The target is a sterol-binding protein from Alphaproteobacteria, possibly a single domain of it: MSDVEDRLRDVLPRLNRLGAVVRFDLGGDGCWVVDARSPHPTLTEGESDDEVDAACTIRLSADNLIKLMDGKMDPMLGYTLGKLKVTGSMGVAMKLVGAIG

The starting binder is an antibody Fv: VH: QVQLLESGGKLVKPGGSLRLSCAASGFTFGESLMIWIRQAPGKGLEWISYISSISGVKIYADSLMGRFTISRDNAKNSLYLQMNSLRTEDTAVYYCARHDFNIDFETRHIEIRSHWGQGTLVTVSS VL: DIVMTQSPLSLPVTPGEPASISCRSSQSPVDEDDIILLEWYLQKPGQSPQLLIYLISNRYSGVPDRFSGSGSGTDFTLKISRVEAEDAGVYYCMQLDDPSLTFGGGTKVEIK

Modelled complex:
């Protein structure tokens, strides 16, 4: 949990071709916005009910996000099990989770 | 028609190594989650490992940690299991299996596609 | 770490009678969605296993209506409403919960 922001910043360069804004909703561990509309993605902290013009929102626990970034969770299996939920563009969501794992 | 064909099973002495292969056809192999399962003679099914299609995630049963390595070659539609430091308790029929999720993202409807090969026998004995 | 315990270990059944097989998980799944990827497989004599039921209660393609699955939490049941001779074999439950995939010990159904 405490290192989620640092880990997200570490993988940001991998999102240089994402071309979209993606919101992570970690519940009680906060909400993060990745703006990857340009080749220099940025990460900002947000609120869980922000009306960010994001292509998708990915809702998951901080622990599961770390598992994804560590390559310890298959994104499709995680989605099937409900360990991550997607609203908005599934294509953008799967492109992002494939890039950070 | 879907086919999975395991090969490479043979008699090996304890401490030896063996590589199993699984040749796949009749489906899009590169998009499939692939699994190795074994069954010791007269015993039940035991999962060994799986490898994902999207990120290449490899997960292993805790009891086999460090001795077995799963891999795939999507260009050859082939799945592999490298087995090292073999023990007599590794004697089993080894199955290759496909377990695909067909998800309708709008309705969240999930269907499974499941196929198993016929298995290949590995015998570890001195 | 999950242990799947099946009962009974052996189940002799007269053709036309119902059969019921239980599967219990050693841990309650702790997930945010309550989605349990619980499956039932049949291994007929001399054959590879085949999927019967997925997601607790969904029949796999081509599986007859006499097979039904149910359960929640840690307790799951496979029922065969009227057993036929072709139903003989060993039935396995399986739970897929990242990162583990665990089979039950099996229930041998014999036709008397």

Each chain is numbered sequentially; binder residues are labelled heavy or light, and unlabelled residues belong to the target. No binder here has been made or tested, and all structures and outcomes are computed.

The site centres on a largely hydrophobic helical stretch, P75 to L81, and its flanking loops. CDR-H2 meets M73, D74 and L77, while CDR-H3 covers M76, L77, Y79, T80 and M90. The light chain lies against M73, L77 and L81 and approaches K83 and K85.

Round 1 combines heavy S52T with light D34E/I35V. Heavy S52 hydrogen-bonds to D74, light I35 rests on L81, and light D34 has no stable partner. In the prediction, the combination seems to enhance affinity, and it becomes the working design. Heavy T52 keeps the hydrogen bond, light V35 adds a backbone hydrogen bond with L81, and light E34 lies against K83 and forms a salt bridge. Either addition could explain the gain.

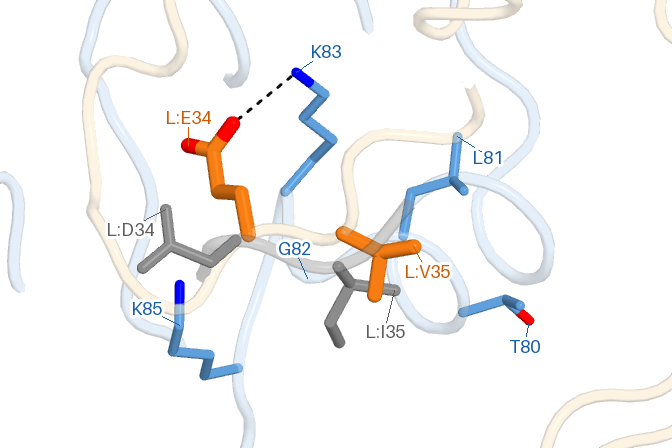
Light I35V and D34E near L81 and K83, with old side chains gray, new ones orange and target residues blue. In every panel, a dashed line is a polar contact in that particular model; some don't hold up in repeat predictions, and the text doesn't count them.

Round 2 introduces heavy L33R and light L96A/D98S. Heavy L33 grazes L77, light L96 packs against it, and light D98 touches M73 and L77 and hydrogen-bonds to the D74 backbone. It seems from the modelling that this variant binds less strongly than the working design. None of the replacements holds a contact, the pose shifts, and heavy T52 loses D74. Thinner cover around L77 may contribute.

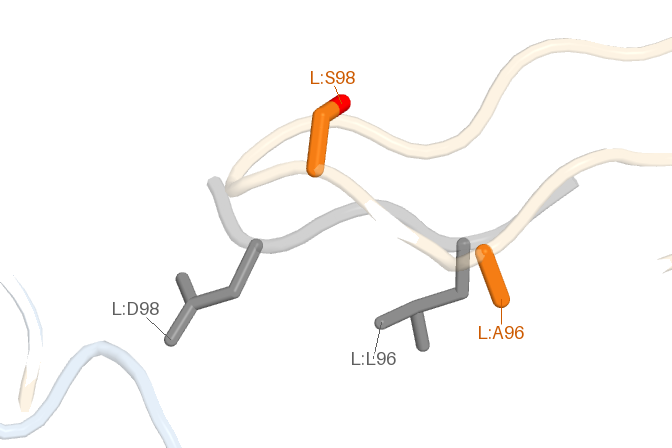
Light D98S and L96A, with the old binder laid onto the new pose and no target residue close enough to draw.

Round 3 makes light E34D, shortening the side chain that lies against K83 and pairs with its charge. Predicted binding moves downward. Aspartate keeps the salt bridge but loses the packing, and heavy I59 leaves K72. Glutamate's extra methylene probably supplies contact that charge alone cannot.

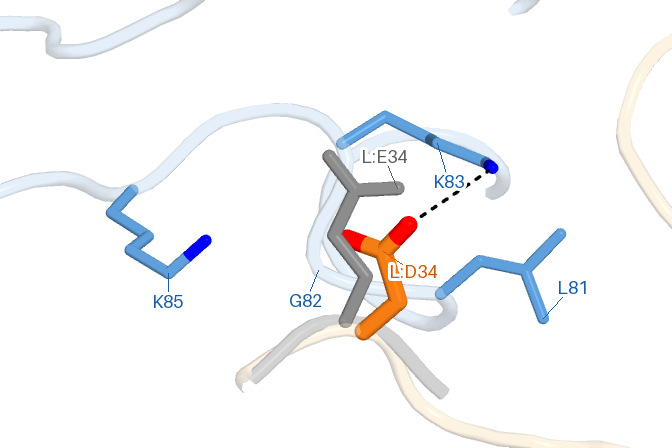
Light E34D beside L81, G82, K83 and K85.

Round 4 makes heavy S55F in CDR-H2, where serine only brushes D74 and P75. The binder bearing it is predicted to engage the target more tightly, and it becomes the working design. The ring packs against D74, P75, M76, M94 and G98, probably burying a mostly nonpolar patch that serine is too small to cover.

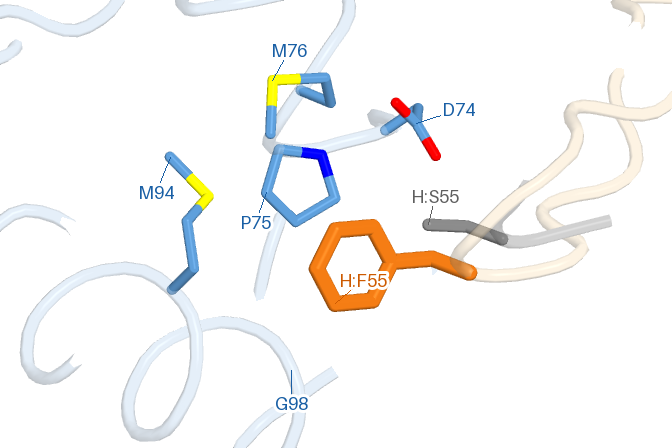
Heavy S55F with D74, P75, M76, M94 and G98.

Round 5 combines heavy F55G/V57L with light V35P. Heavy F55 covers the P75 patch, heavy V57 touches M73 and D74, and light V35 holds the L81 backbone. Carrying these mutations, the binder forms a far weaker predicted interaction. The pose shifts, heavy G55 holds nothing, and heavy L57 only skims K72 and L77. Light P35 touches L81 and G82 but loses the hydrogen bond, perhaps because proline lacks an amide hydrogen. The separate costs are unresolved.

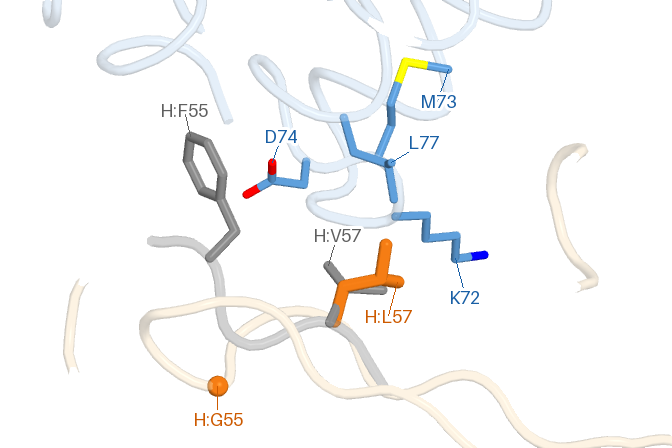
Heavy F55G and V57L near K72, M73, D74 and L77, with the old binder laid onto the new pose.

Round 6 introduces heavy L33T/Y50K and light D33N. Heavy L33 grazes L77, heavy Y50 rests on it, and light D33 touches K85. The variant probably binds far worse, according to the prediction. No reliable pose emerges, so its contacts cannot be read. A charged lysine beside hydrophobic L77 is a plausible but unproven cause.

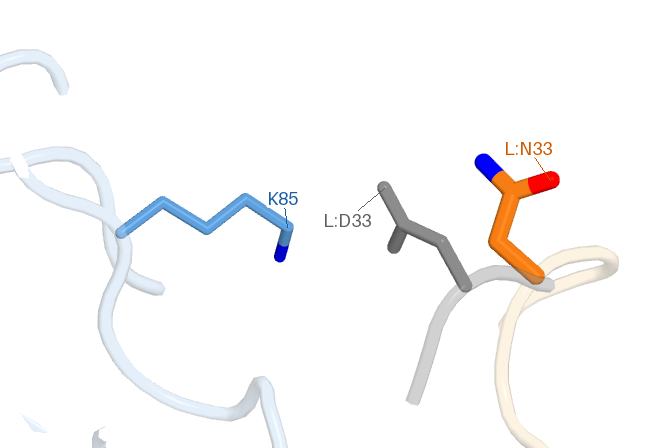
Light D33N beside K85, with the variant laid onto the earlier design's pose.

Round 7 makes heavy R108H in CDR-H3, where arginine has no persistent contact at this stage. The mutation seems to leave predicted affinity intact, and arginine stays. Histidine packs on Y79 and hydrogen-bonds to the backbone of Y79 and T80. Such bonds may merely replace those made with water.

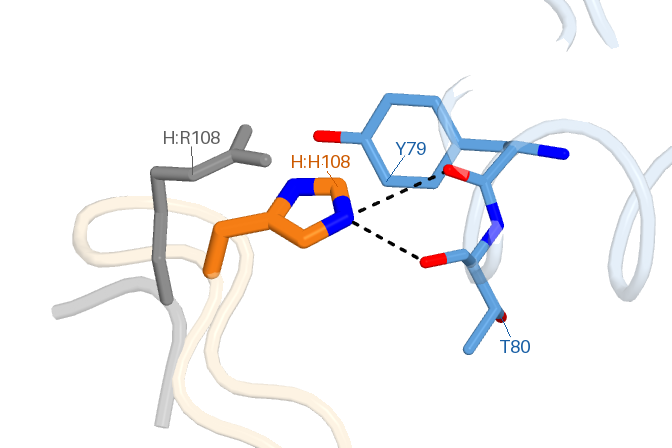
Heavy R108H beside Y79 and T80.

Round 8 makes light P99D in CDR-L3, where proline lies at the fringe of K67 and K72. It seems that the variant binds more strongly in the model, and it becomes the working design. Aspartate forms a salt bridge with K67, the likely source of the gain. Elsewhere, heavy F105 gains M90, while heavy F55 gives up M76 and M94.

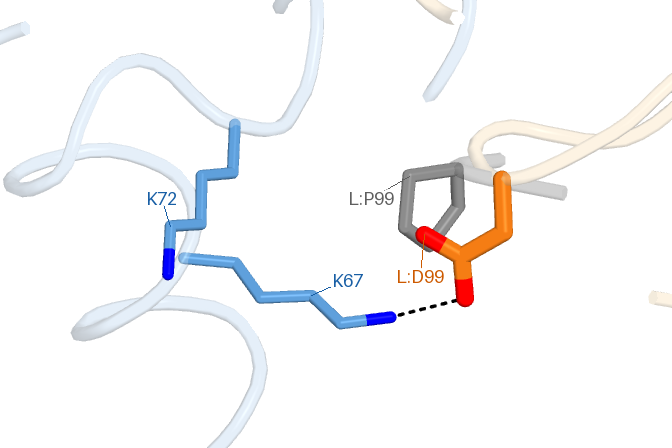
Light P99D beside K67 and K72.

Round 9 makes light L96G, removing a side chain that by now only brushes L81. The computed effect on binding is downward. Glycine remains just as marginal to L81, yet heavy Y50 loses L77 and heavy T52 its hydrogen bond to D74. Local contacts do not explain this; leucine may brace the surrounding loops.

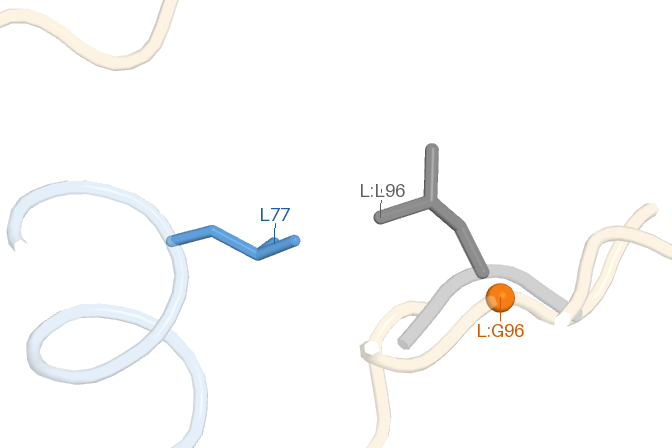
Light L96G near L77.

Round 10 makes heavy F101G, removing the CDR-H3 ring that lies on L77 and T80. The resulting binder is expected to engage the target less tightly than the working design. Glycine makes no lasting contact, and heavy T52, F55 and V57 lose interactions with D74. The ring probably both buries the helix face and helps seat CDR-H2.

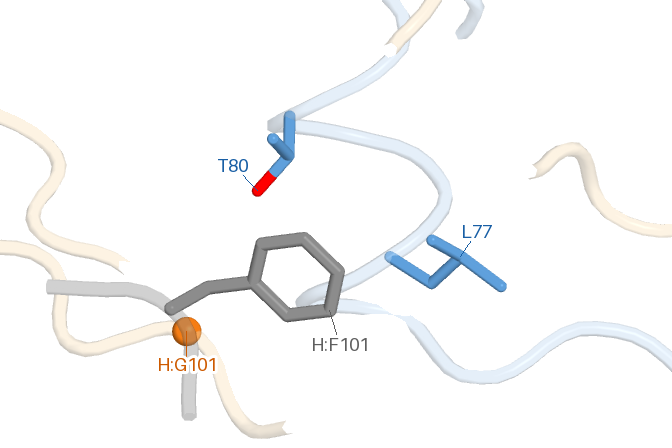
Heavy F101G beside L77 and T80.

Round 11 makes heavy Y50L at another contact with L77. Carrying it, the binder forms a modelled interaction that roughly matches that of the working design, which is retained. Leucine does not hold L77, while light D97 gains a salt bridge with K83. Either that compensates or the tyrosine contact contributes little.

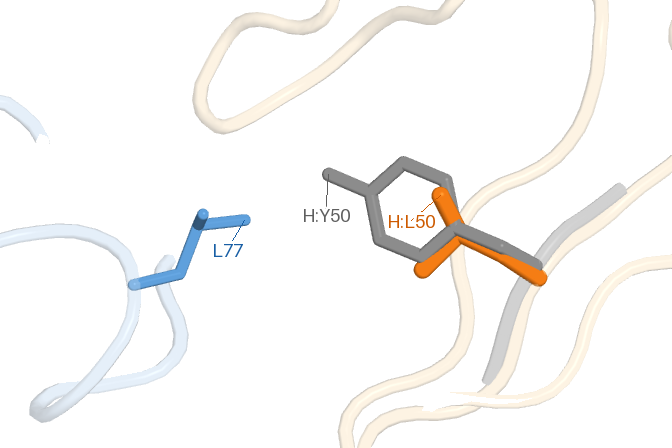
Heavy Y50L near L77.

Round 12 makes light D98Q. The aspartate now forms salt bridges with K67 and K83 and packs against M73, L81 and K83. The variant is predicted to bind worse. Glutamine hydrogen-bonds to N64 and still touches M73 and K83, but the salt bridges disappear. A neutral amide appears a poor substitute for an acid between lysines.

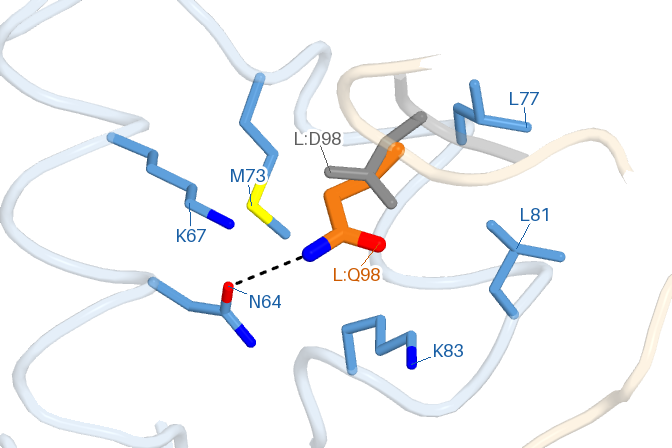
Light D98Q among N64, K67, M73, L77, L81 and K83.

Round 13 makes light D33P in CDR-L1, where aspartate touches K85. This seems to leave computed affinity about unchanged, and it is not carried forward. Proline packs on L81, while light E34 trades its K83 packing for a salt bridge with K85 and a backbone hydrogen bond with L81. The loop apparently has comparable alternative arrangements.

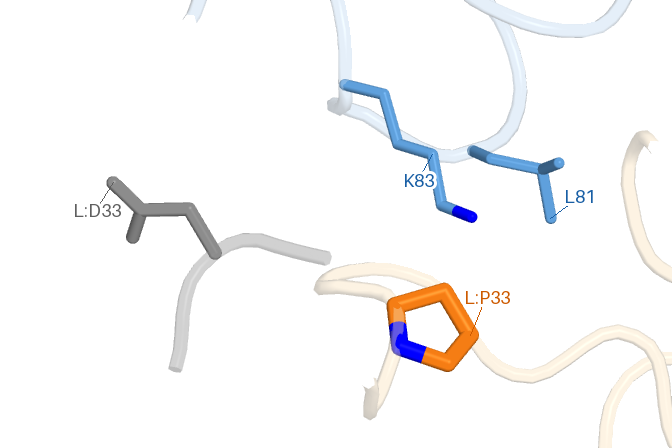
Light D33P near L81 and K83, with the old binder laid onto the new pose.

Round 14 combines heavy I103V/R108N with light D98G. Heavy I103 packs on Y79 and T80, heavy R108 now hydrogen-bonds to their backbone, and light D98 bridges K67 and K83. It seems that the modelled variant binds less strongly. Heavy V103 retains only T80, heavy N108 disengages, and light G98 makes only glancing contacts. The lost charge fits round 12, although reduced cover of Y79 may also matter.

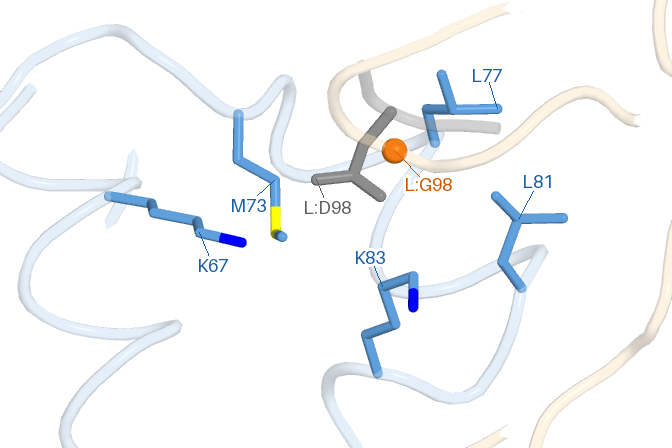
Light D98G among K67, M73, L77, L81 and K83.

Round 15 introduces heavy T52Y/F105H and light D98N. Heavy T52 hydrogen-bonds to D74, heavy F105 covers M76, Y79 and M90, and light D98 pairs with the lysines. The predicted direction for binding is downward. Heavy Y52 packs on D74, M76 and L77, leaving heavy S53 to hydrogen-bond to D74. Heavy H105 hydrogen-bonds to Y79 but loses the methionines, and light N98 reaches N64 but forms no salt bridge. Lost charge pairing and nonpolar packing could both be responsible.

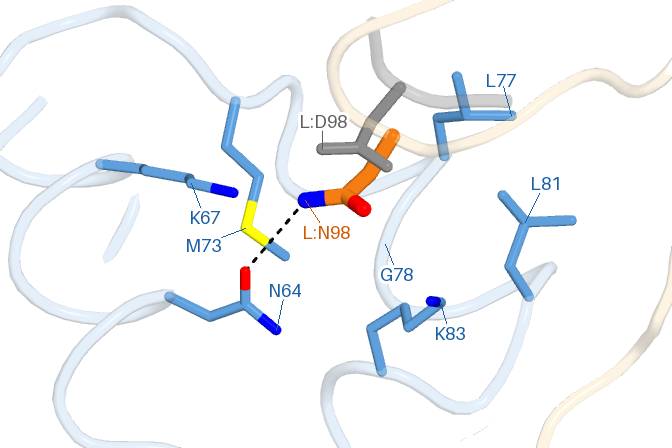
Light D98N among N64, K67, M73, L77, L81 and K83.

The best design overall is that of round 8, carrying heavy S52T/S55F and light D34E/I35V/P99D. It has a confidently modelled interface and is predicted to bind far better than the starting Fv.

Its sequence is: VH: QVQLLESGGKLVKPGGSLRLSCAASGFTFGESLMIWIRQAPGKGLEWISYITSIFGVKIYADSLMGRFTISRDNAKNSLYLQMNSLRTEDTAVYYCARHDFNIDFETRHIEIRSHWGQGTLVTVSS VL: DIVMTQSPLSLPVTPGEPASISCRSSQSPVDEDEVILLEWYLQKPGQSPQLLIYLISNRYSGVPDRFSGSGSGTDFTLKISRVEAEDAGVYYCMQLDDDSLTFGGGTKVEIK

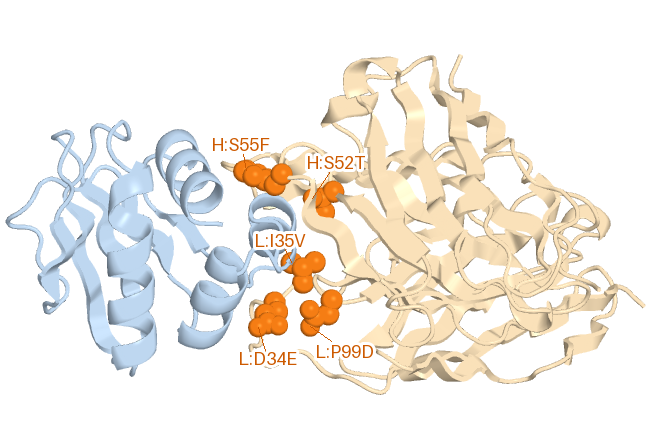
The final complex, with the target pale blue, the binder pale orange and side chains that differ from the start as orange spheres.

For this target, the predictions favor hydrophobic cover of the helix, bordered by acids facing the lysines. Phenylalanine suits heavy 55, over P75, and heavy 101, over L77 and T80. Acids suit light 98 and 99, near K67 and K83, and glutamate is preferred to aspartate at light 34. With less isolated evidence, the predictions also favor a small hydroxyl at heavy 52 for D74, nonpolar bulk at heavy 103 and 105 around Y79, and an L81 backbone hydrogen bond at light 35.

Heavy 50, heavy 108 and light 33 each tolerate the single mutation tried, so contacts gained or lost need not change predicted affinity. The changes to avoid are neutralizing light D98 and cutting heavy F101 or light L96 back to glycine, even though the latter makes little direct contact with the target.